User: The target is a PadR-like family transcriptional regulator from the Terrabacteria group.

Target sequence: MDTSALLTQMRRGALEACVLALLEDEARYGFELVQRLGQAPALLTSEGTIYPLLSRLHRERLVETEWRESPAGPPRKYYRLTPRGREALAVFRQQWVEFRDAVDGVLGTSRTGGDTWSATVTPTTESGT

Starting binder: MSNEEIAEDLRRRIARVQEQLAELRAQGKGGDPDNKEFQWALYNLQRLHDDLYDVEERIKEEQ

Co-folded model of the target and the binder:
């Protein structure tokens, strides 16, 4: 299995939800979304990733768009969630938490230390590093 | 020109604007929301994506 292709698939699904989450409280324009997602390098590789994704979200009616005039530059395309987009984000959050916890449990990367599994497999007195 | 050929042309033009944006970002222009050169390149990119979206919809309808 190509590790690069797997990471690409994982990022794509999660990235859509991250975009929706950034629009939850207010409308934002495309550059702002790119900037905010760029602060988490594992999520975003370029503007070329975000703009096609936004067009797709609009096509699926998860977001609405609005061109707003700018006094000193080109019009800016603002995005905001639709009611359908809010529902999609809520469903994703629930599914993501369950999926993430299950995967972390199997991989041994649980944030709470995995007490259910570690007590019998990893001796608590010997592995202190 | 067929819709497939139009889509391919739009994809090439998008790639060129993406290179322009990467270059502007390397020059530090992508961090300033008031940088006009960067903002016009972003506008151009969004218009090209809108055009490509429309062409791809026409291609689907031709099936």
């Amino acid at each position: 299995m190509d590790t690069s292709a797997l990471l690409t698939q994982m990022r794509r699904g999660a990235l859509e939800a991250c975009v929706l989450a950034l629009l939850e409280d207010e409308a934002r324009y495309g550059f702002e979304l790119v900037q905010r997602l760029g602060q988490a390098p594992a999520l975003l590789t370029s503007e070329g990733t975000i703009y096609p994704l936004l067009s797709r979200l609009h096509r699926e009616r998860l977001v609405e768009t609005e061109w707003r005039e700018s006094p000193a530059g080109p019009p800016r395309k603002y995005y905001r969630l639709t009611p359908r987009g809010r529902e999609a984000l809520a469903v994703f959050r629930q599914q993501w938490v369950e999926f993430r916890d299950a995967v972390d449990g199997v991989l041994g990367t649980s944030r709470t230390g995995g007490d259910t599994w570690s007590a019998t497999v990893t001796p608590t007195t010997e592995s202190g590093t | 020109m067929s819709n497939e050929e139009i889509a391919e042309d739009l994809r090439r033009r998008i790639a060129r604007v993406q290179e322009q944006l990467a270059e502007l970002r390397a020059q530090g222009k992508g961090g300033d929301p008031d940088n006009k050169e960067f903002q016009w390149a972003l506008y151009n990119l969004q218009r090209l994506h809108d055009d490509l979206y429309d062409v791809e919809e026409r291609i689907k309808e031709e099936q």

Reply: All structures and binding effects here are computed, and confirming them would take experiments.

User: In the binder's first helix, Gln18 rests against target Gly48. What does Q18R do?

Reply: Predicted affinity decreases. Arginine only grazes Gly48, and its long, charged side chain probably suits this small surface poorly.

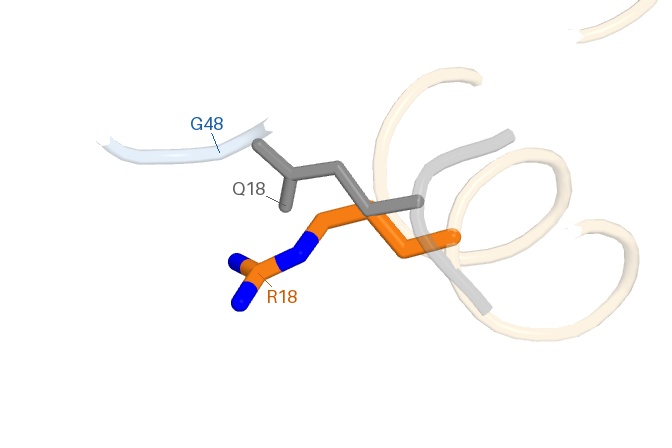
Q18R beside target Gly48, with the old side chain gray, the new one orange and the target blue. These views use one predicted model apiece and draw its polar contacts as dashes; some don't hold up in repeat predictions, and the text doesn't count them.

User: Glu57, in the binder's second helix, packs against target Arg59 and forms a salt bridge with it. What about E57D?

Reply: The modelled interaction is about as strong, so the parent stays. The shorter aspartate has no steady target contact, but binder Glu56 pairs with Arg59, perhaps compensating.

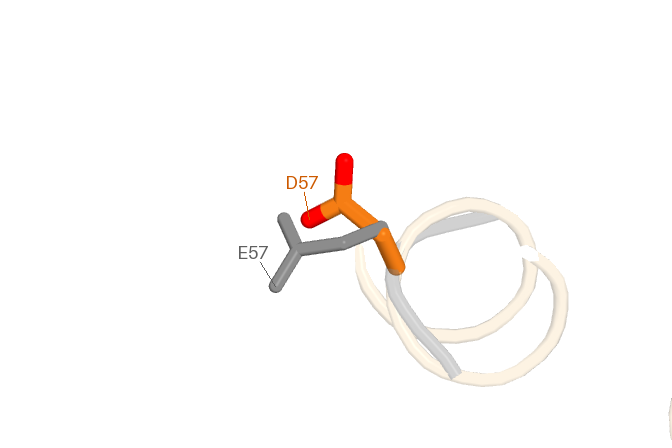
E57D, with the old binder superimposed on the new pose.

User: Tyr43, on that same helix, lies against target Trp67, Pro74 and Pro75. How does Y43D fare?

Reply: It is far less likely to bind, by the model, and has no reliable placement. A small, charged side chain is probably a poor partner for those nonpolar rings.

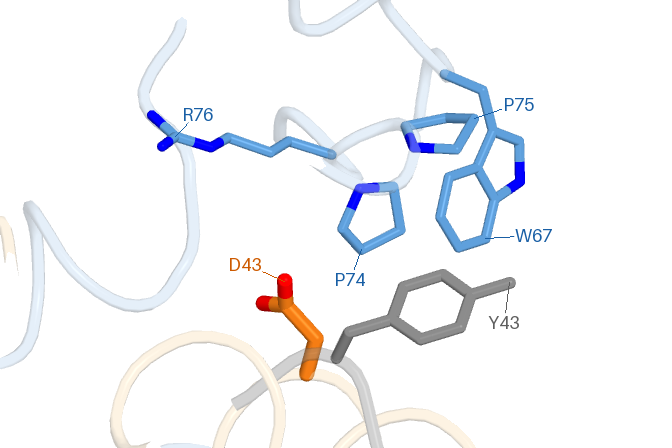
Y43D with target Trp67, Pro74, Pro75 and Arg76.

User: Leu21, in the binder's first helix, just brushes target Glu47. And L21W?

Reply: The replacement is predicted to be harmful. No dependable binding arrangement emerges, possibly because tryptophan is too bulky here.

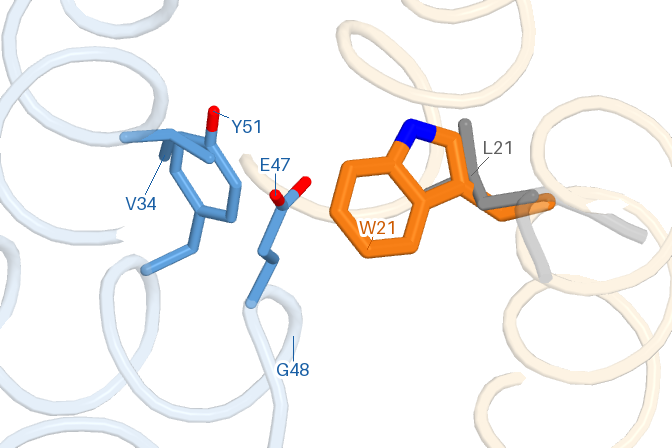
L21W with target Val34, Glu47, Gly48 and Tyr51.

User: Early in the binder's second helix, Lys36 touches target Ala72. What happens with K36H?

Reply: Predicted affinity hardly moves. Histidine only skims Ala72 and Gly73 in the target's loop, suggesting that the lysine contact contributes little.

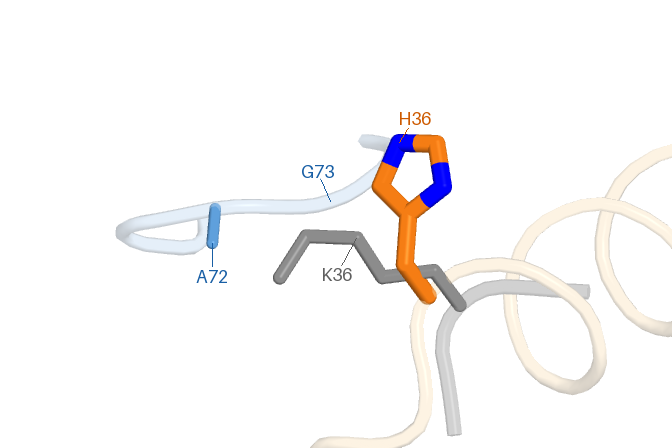
K36H near target Ala72 and Gly73.

User: Binder Leu45, midway along that helix, packs against target Tyr51. How about L45H?

Reply: It performs like the parent in silico and is not kept. Histidine still meets Tyr51, so a modest ring seems to fit. Binder Gly31 and Gln39 also gain hydrogen bonds to target Gln35 and Tyr29, respectively, without evident benefit.

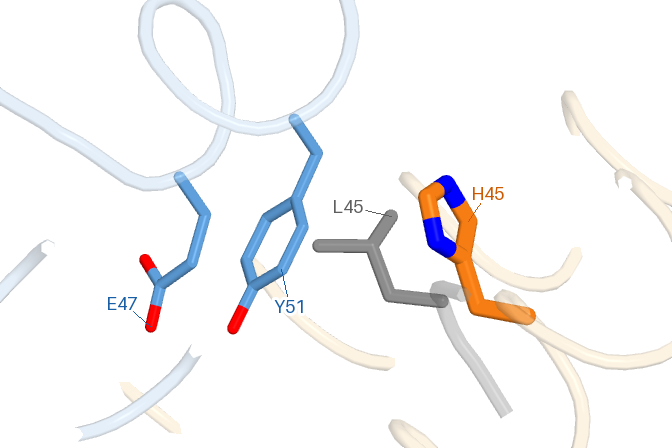
L45H with target Glu47 and Tyr51.

User: Back at binder Lys36, against target Ala72, what does K36N do?

Reply: It is predicted to be harmless but no help. Like histidine, asparagine sits lightly beside Ala72 and Gly73, so positive charge appears dispensable here.

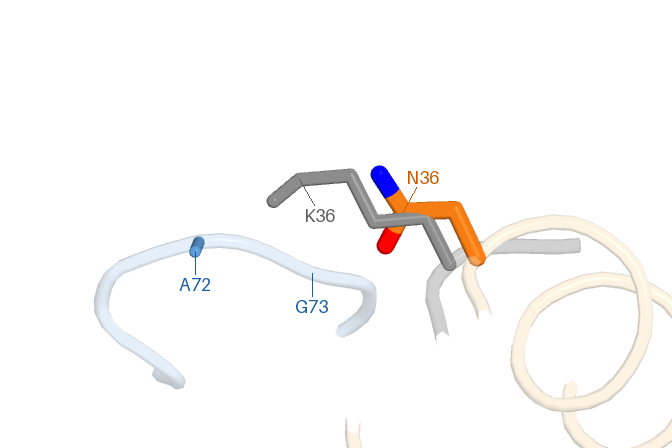
K36N near target Ala72 and Gly73.

User: Gln46, in the binder's second helix, presses against target Tyr51 and Lys77. What comes of Q46S?

Reply: The modelled interaction gets stronger, and this mutant becomes the parent. Serine keeps the Tyr51 contact and hydrogen-bonds to Lys77, while binder Asp54 gains a salt bridge to target Arg59. The smaller side chain may let the helix settle more snugly.

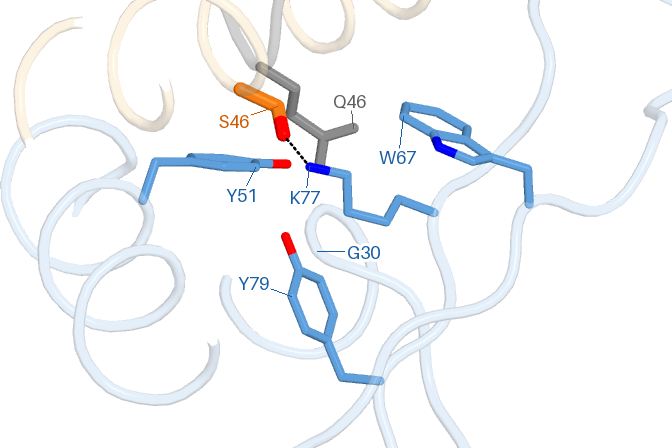
Q46S with target Tyr51, Trp67, Lys77 and Tyr79.

User: One turn along, binder His49 lies on target Tyr51 and Pro52. What about H49E?

Reply: Predicted affinity decreases sharply. Glutamate trades that packing for a hydrogen bond to target Ser55, and the binder shifts. Despite some new contacts, it loses others with target Phe31, Glu47 and Arg76. A ring probably suits this spot better than a carboxylate.

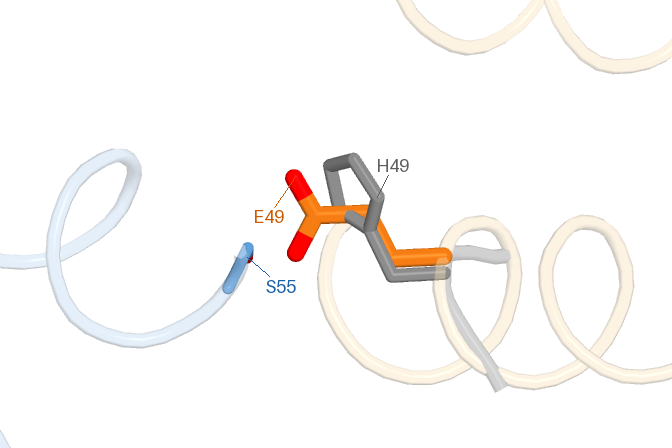
E49 of the H49E mutant near target Ser55, with the old binder superimposed on the new pose.

User: Gln39, in the binder's second helix, now touches target Phe31 and Pro74. How does Q39M do?

Reply: By the model, it is about as likely to bind, and glutamine stays. Methionine is similar in length and makes the same contacts, which may explain the tie.

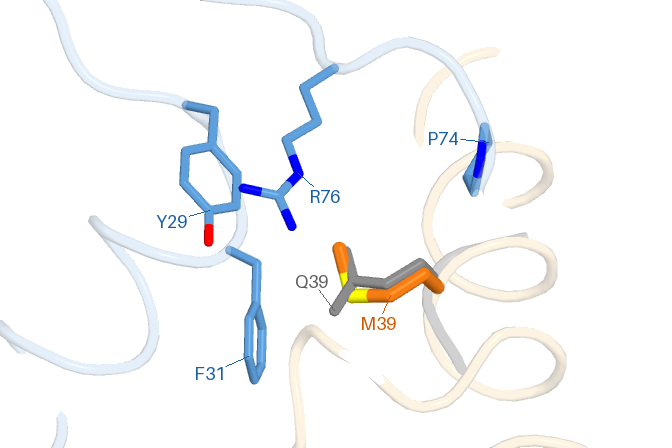
Q39M with target Tyr29, Phe31, Pro74 and Arg76.

User: Returning to binder His49, on target Tyr51 and Pro52, what about H49Y?

Reply: The modelled interaction is essentially unchanged, as is the parent. Tyrosine keeps both contacts and reaches target Gly48, while binder Tyr53 meets target Ser55. Either ring seems adequate, and the extra contacts bring no clear gain.

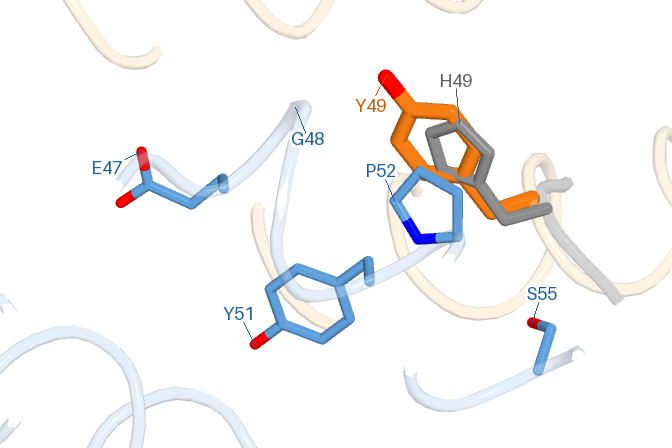
H49Y with target Gly48, Tyr51, Pro52 and Ser55.

User: Binder Leu45 now contacts both Glu47 and Tyr51 of the target. What does L45W do?

Reply: This mutant underperforms in silico. Tryptophan holds only Tyr51. Binder Leu21 and Leu42 also lose target Glu47, and binder His49 loses Tyr51. Since histidine is tolerated here, the larger ring system probably crowds its neighbors.

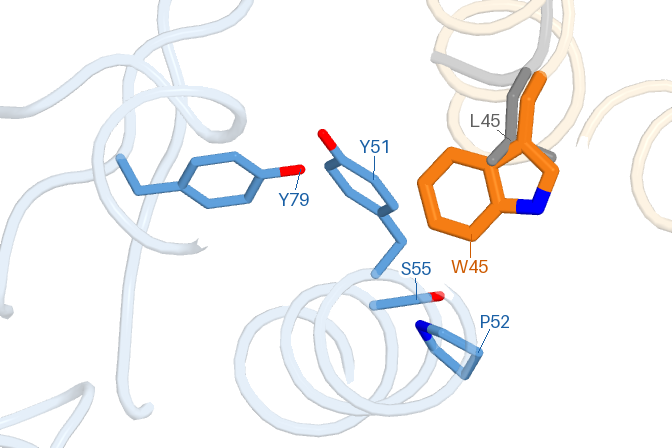
L45W near target Tyr51, Pro52, Ser55 and Tyr79, with the old binder superimposed on the new pose.

User: Arg25, in the binder's first helix, forms a salt bridge with target Glu47. And R25L?

Reply: The replacement is predicted to be very harmful, leaving the binder's position uncertain. Leucine cannot pair with the carboxylate, which suggests that this bridge is an anchor.

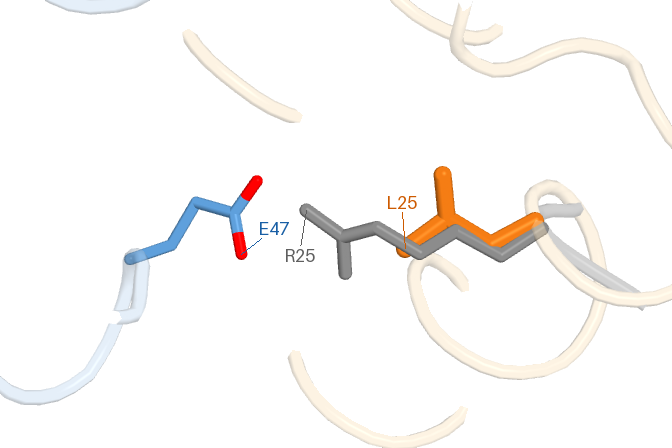
R25L near target Glu47, with the mutant superimposed on the parent's pose.

User: Binder Tyr43 still covers target Trp67, Pro74 and Pro75. What happens with Y43L?

Reply: Predicted affinity increases, making this the new parent. Leucine packs against Trp67 alone. Together with the aspartate result, this suggests that a nonpolar partner for Trp67 matters more than reaching the prolines, though the contacts don't explain the gain itself.

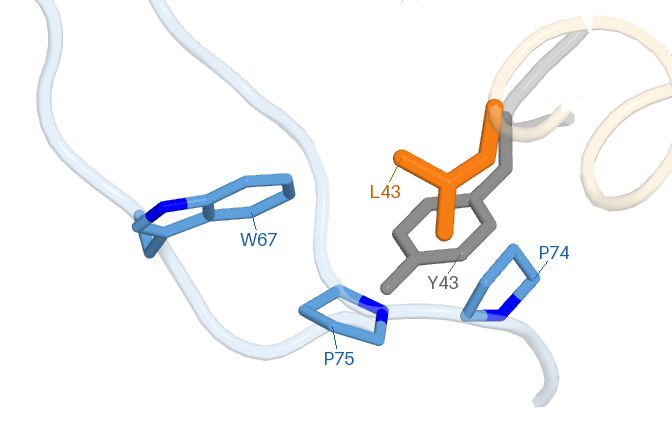
Y43L with target Trp67, Pro74 and Pro75.

User: In this parent, binder Gln39 touches only target Pro74. How does Q39M fare here?

Reply: The modelled interaction gets weaker. Methionine adds target Tyr29, but binder Asp34 loses its salt bridge to target Arg76, and binder Leu21 leaves target Glu47. Those losses may outweigh the added packing.

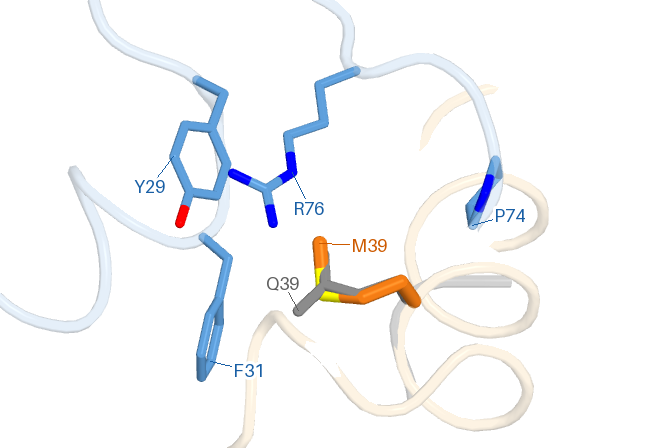
Q39M in the Leu43 parent, with target Tyr29, Phe31, Pro74 and Arg76.

User: Binder Glu57 now has no lasting contact with the target. What does E57D do in this setting?

Reply: It underperforms badly in silico. Aspartate does form a salt bridge with target Arg59, so the contacts don't account for the drop. A replacement that is neutral in one parent need not be so in another.

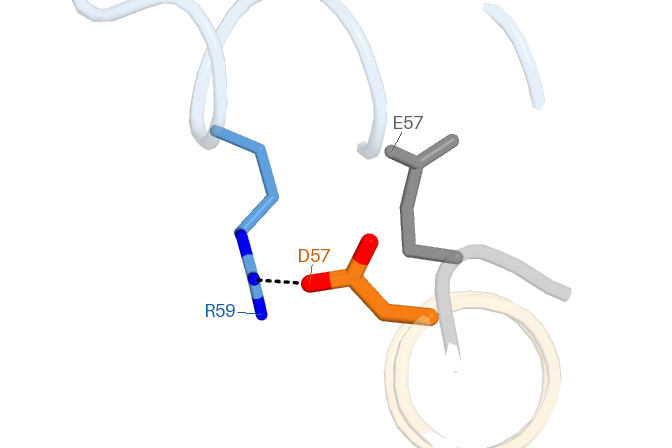
E57D with target Arg59.

User: Binder Gln18 now only grazes target Gly48. What about Q18L?

Reply: The mutant outperforms the parent in silico and takes its place. Leucine packs against target Glu47 and Gly48. Glycine leaves the helix backbone exposed, and a compact nonpolar group probably covers it better than glutamine or arginine.

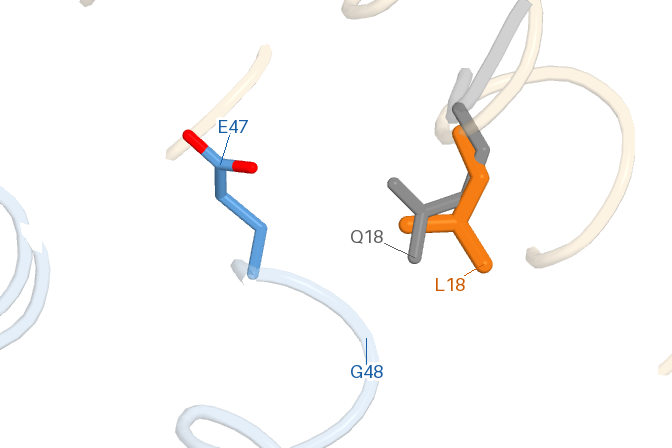
Q18L with target Glu47 and Gly48.

User: With Leu18 in place, binder Gln39 touches target Phe31 and Pro74. How does Q39M compare?

Reply: It is less likely to bind, by the model. Methionine keeps both contacts and adds target Tyr29, but the bridge from binder Asp34 to target Arg76 disappears again, a plausible cause.

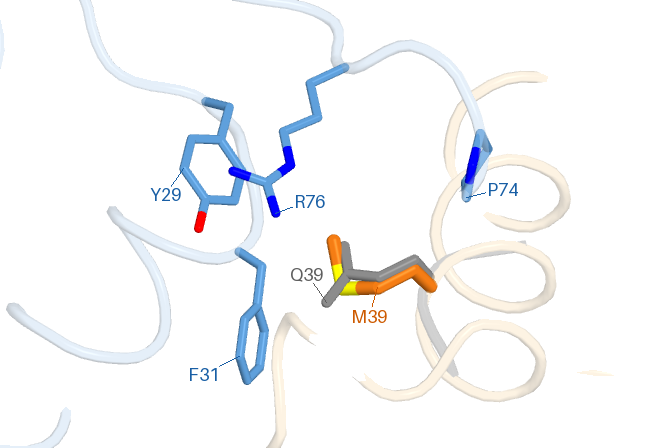
Q39M in the Leu18 parent, with target Tyr29, Phe31, Pro74 and Arg76.

User: And Q39L, at that same binder glutamine against target Phe31 and Pro74?

Reply: Predicted affinity decreases steeply. Leucine touches target Tyr29 and Pro74 but loses Phe31, as does binder Pro33. Its branched shape may disturb the packing beside the binder's loop more than methionine does.

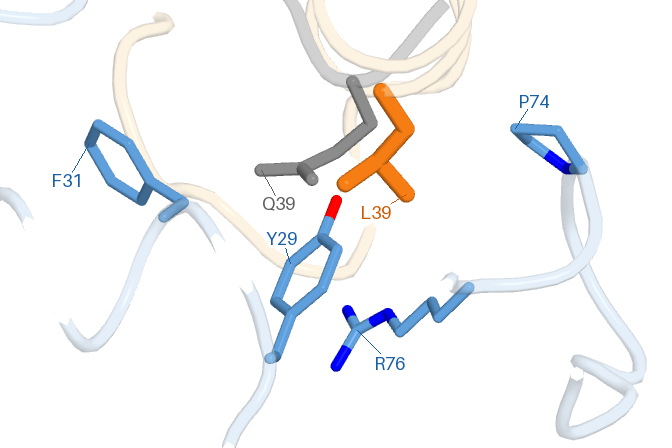
Q39L with target Tyr29, Phe31, Pro74 and Arg76.

User: Which design is best overall?

Reply: The one carrying Q18L/Y43L/Q46S. It far outperforms the starting binder in silico, and its interface is predicted with confidence.

Its sequence: MSNEEIAEDLRRRIARVLEQLAELRAQGKGGDPDNKEFQWALLNLSRLHDDLYDVEERIKEEQ

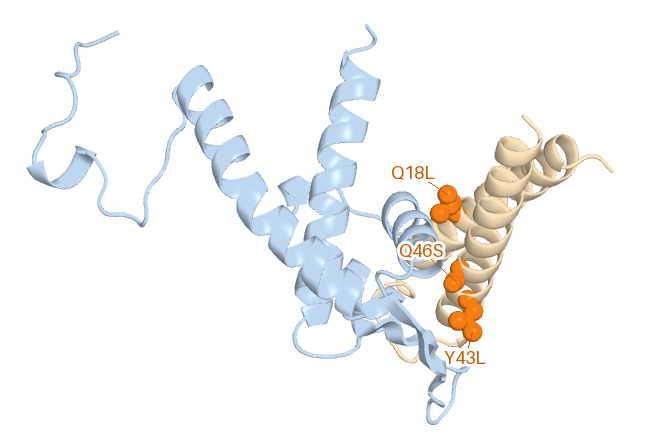
The final complex, with the target pale blue, the binder pale orange and the changed side chains as orange spheres.

User: What does this target want from a binder?

Reply: The predictions favor moderately sized nonpolar side chains at the center. Binder Leu18, Leu21, Leu42 and Leu45 cover target Glu47, Gly48 and Tyr51, while binder Leu43 meets target Trp67. Binder Pro33, Phe38 and Gln39 gather on target Phe31. Binder position 46 does well with a small hydrogen-bonding partner for target Lys77, and position 49 with a ring against target Tyr51 and Pro52.

Salt bridges surround this packing: binder Arg25 with target Glu47, and binder Asp34, Asp50 and Asp54 with target Arg76, Lys77 and Arg59, respectively. Only the first is probed directly, and it looks important. Binder position 36 appears tolerant.

In the binder, the predictions disfavor arginine at 18, tryptophan at 21 or 45, acidic residues at 43 or 49, and leucine in place of Arg25. Gln39 and Glu57 are best retained, since their replacements are at most neutral and become harmful, by the model, in later parents.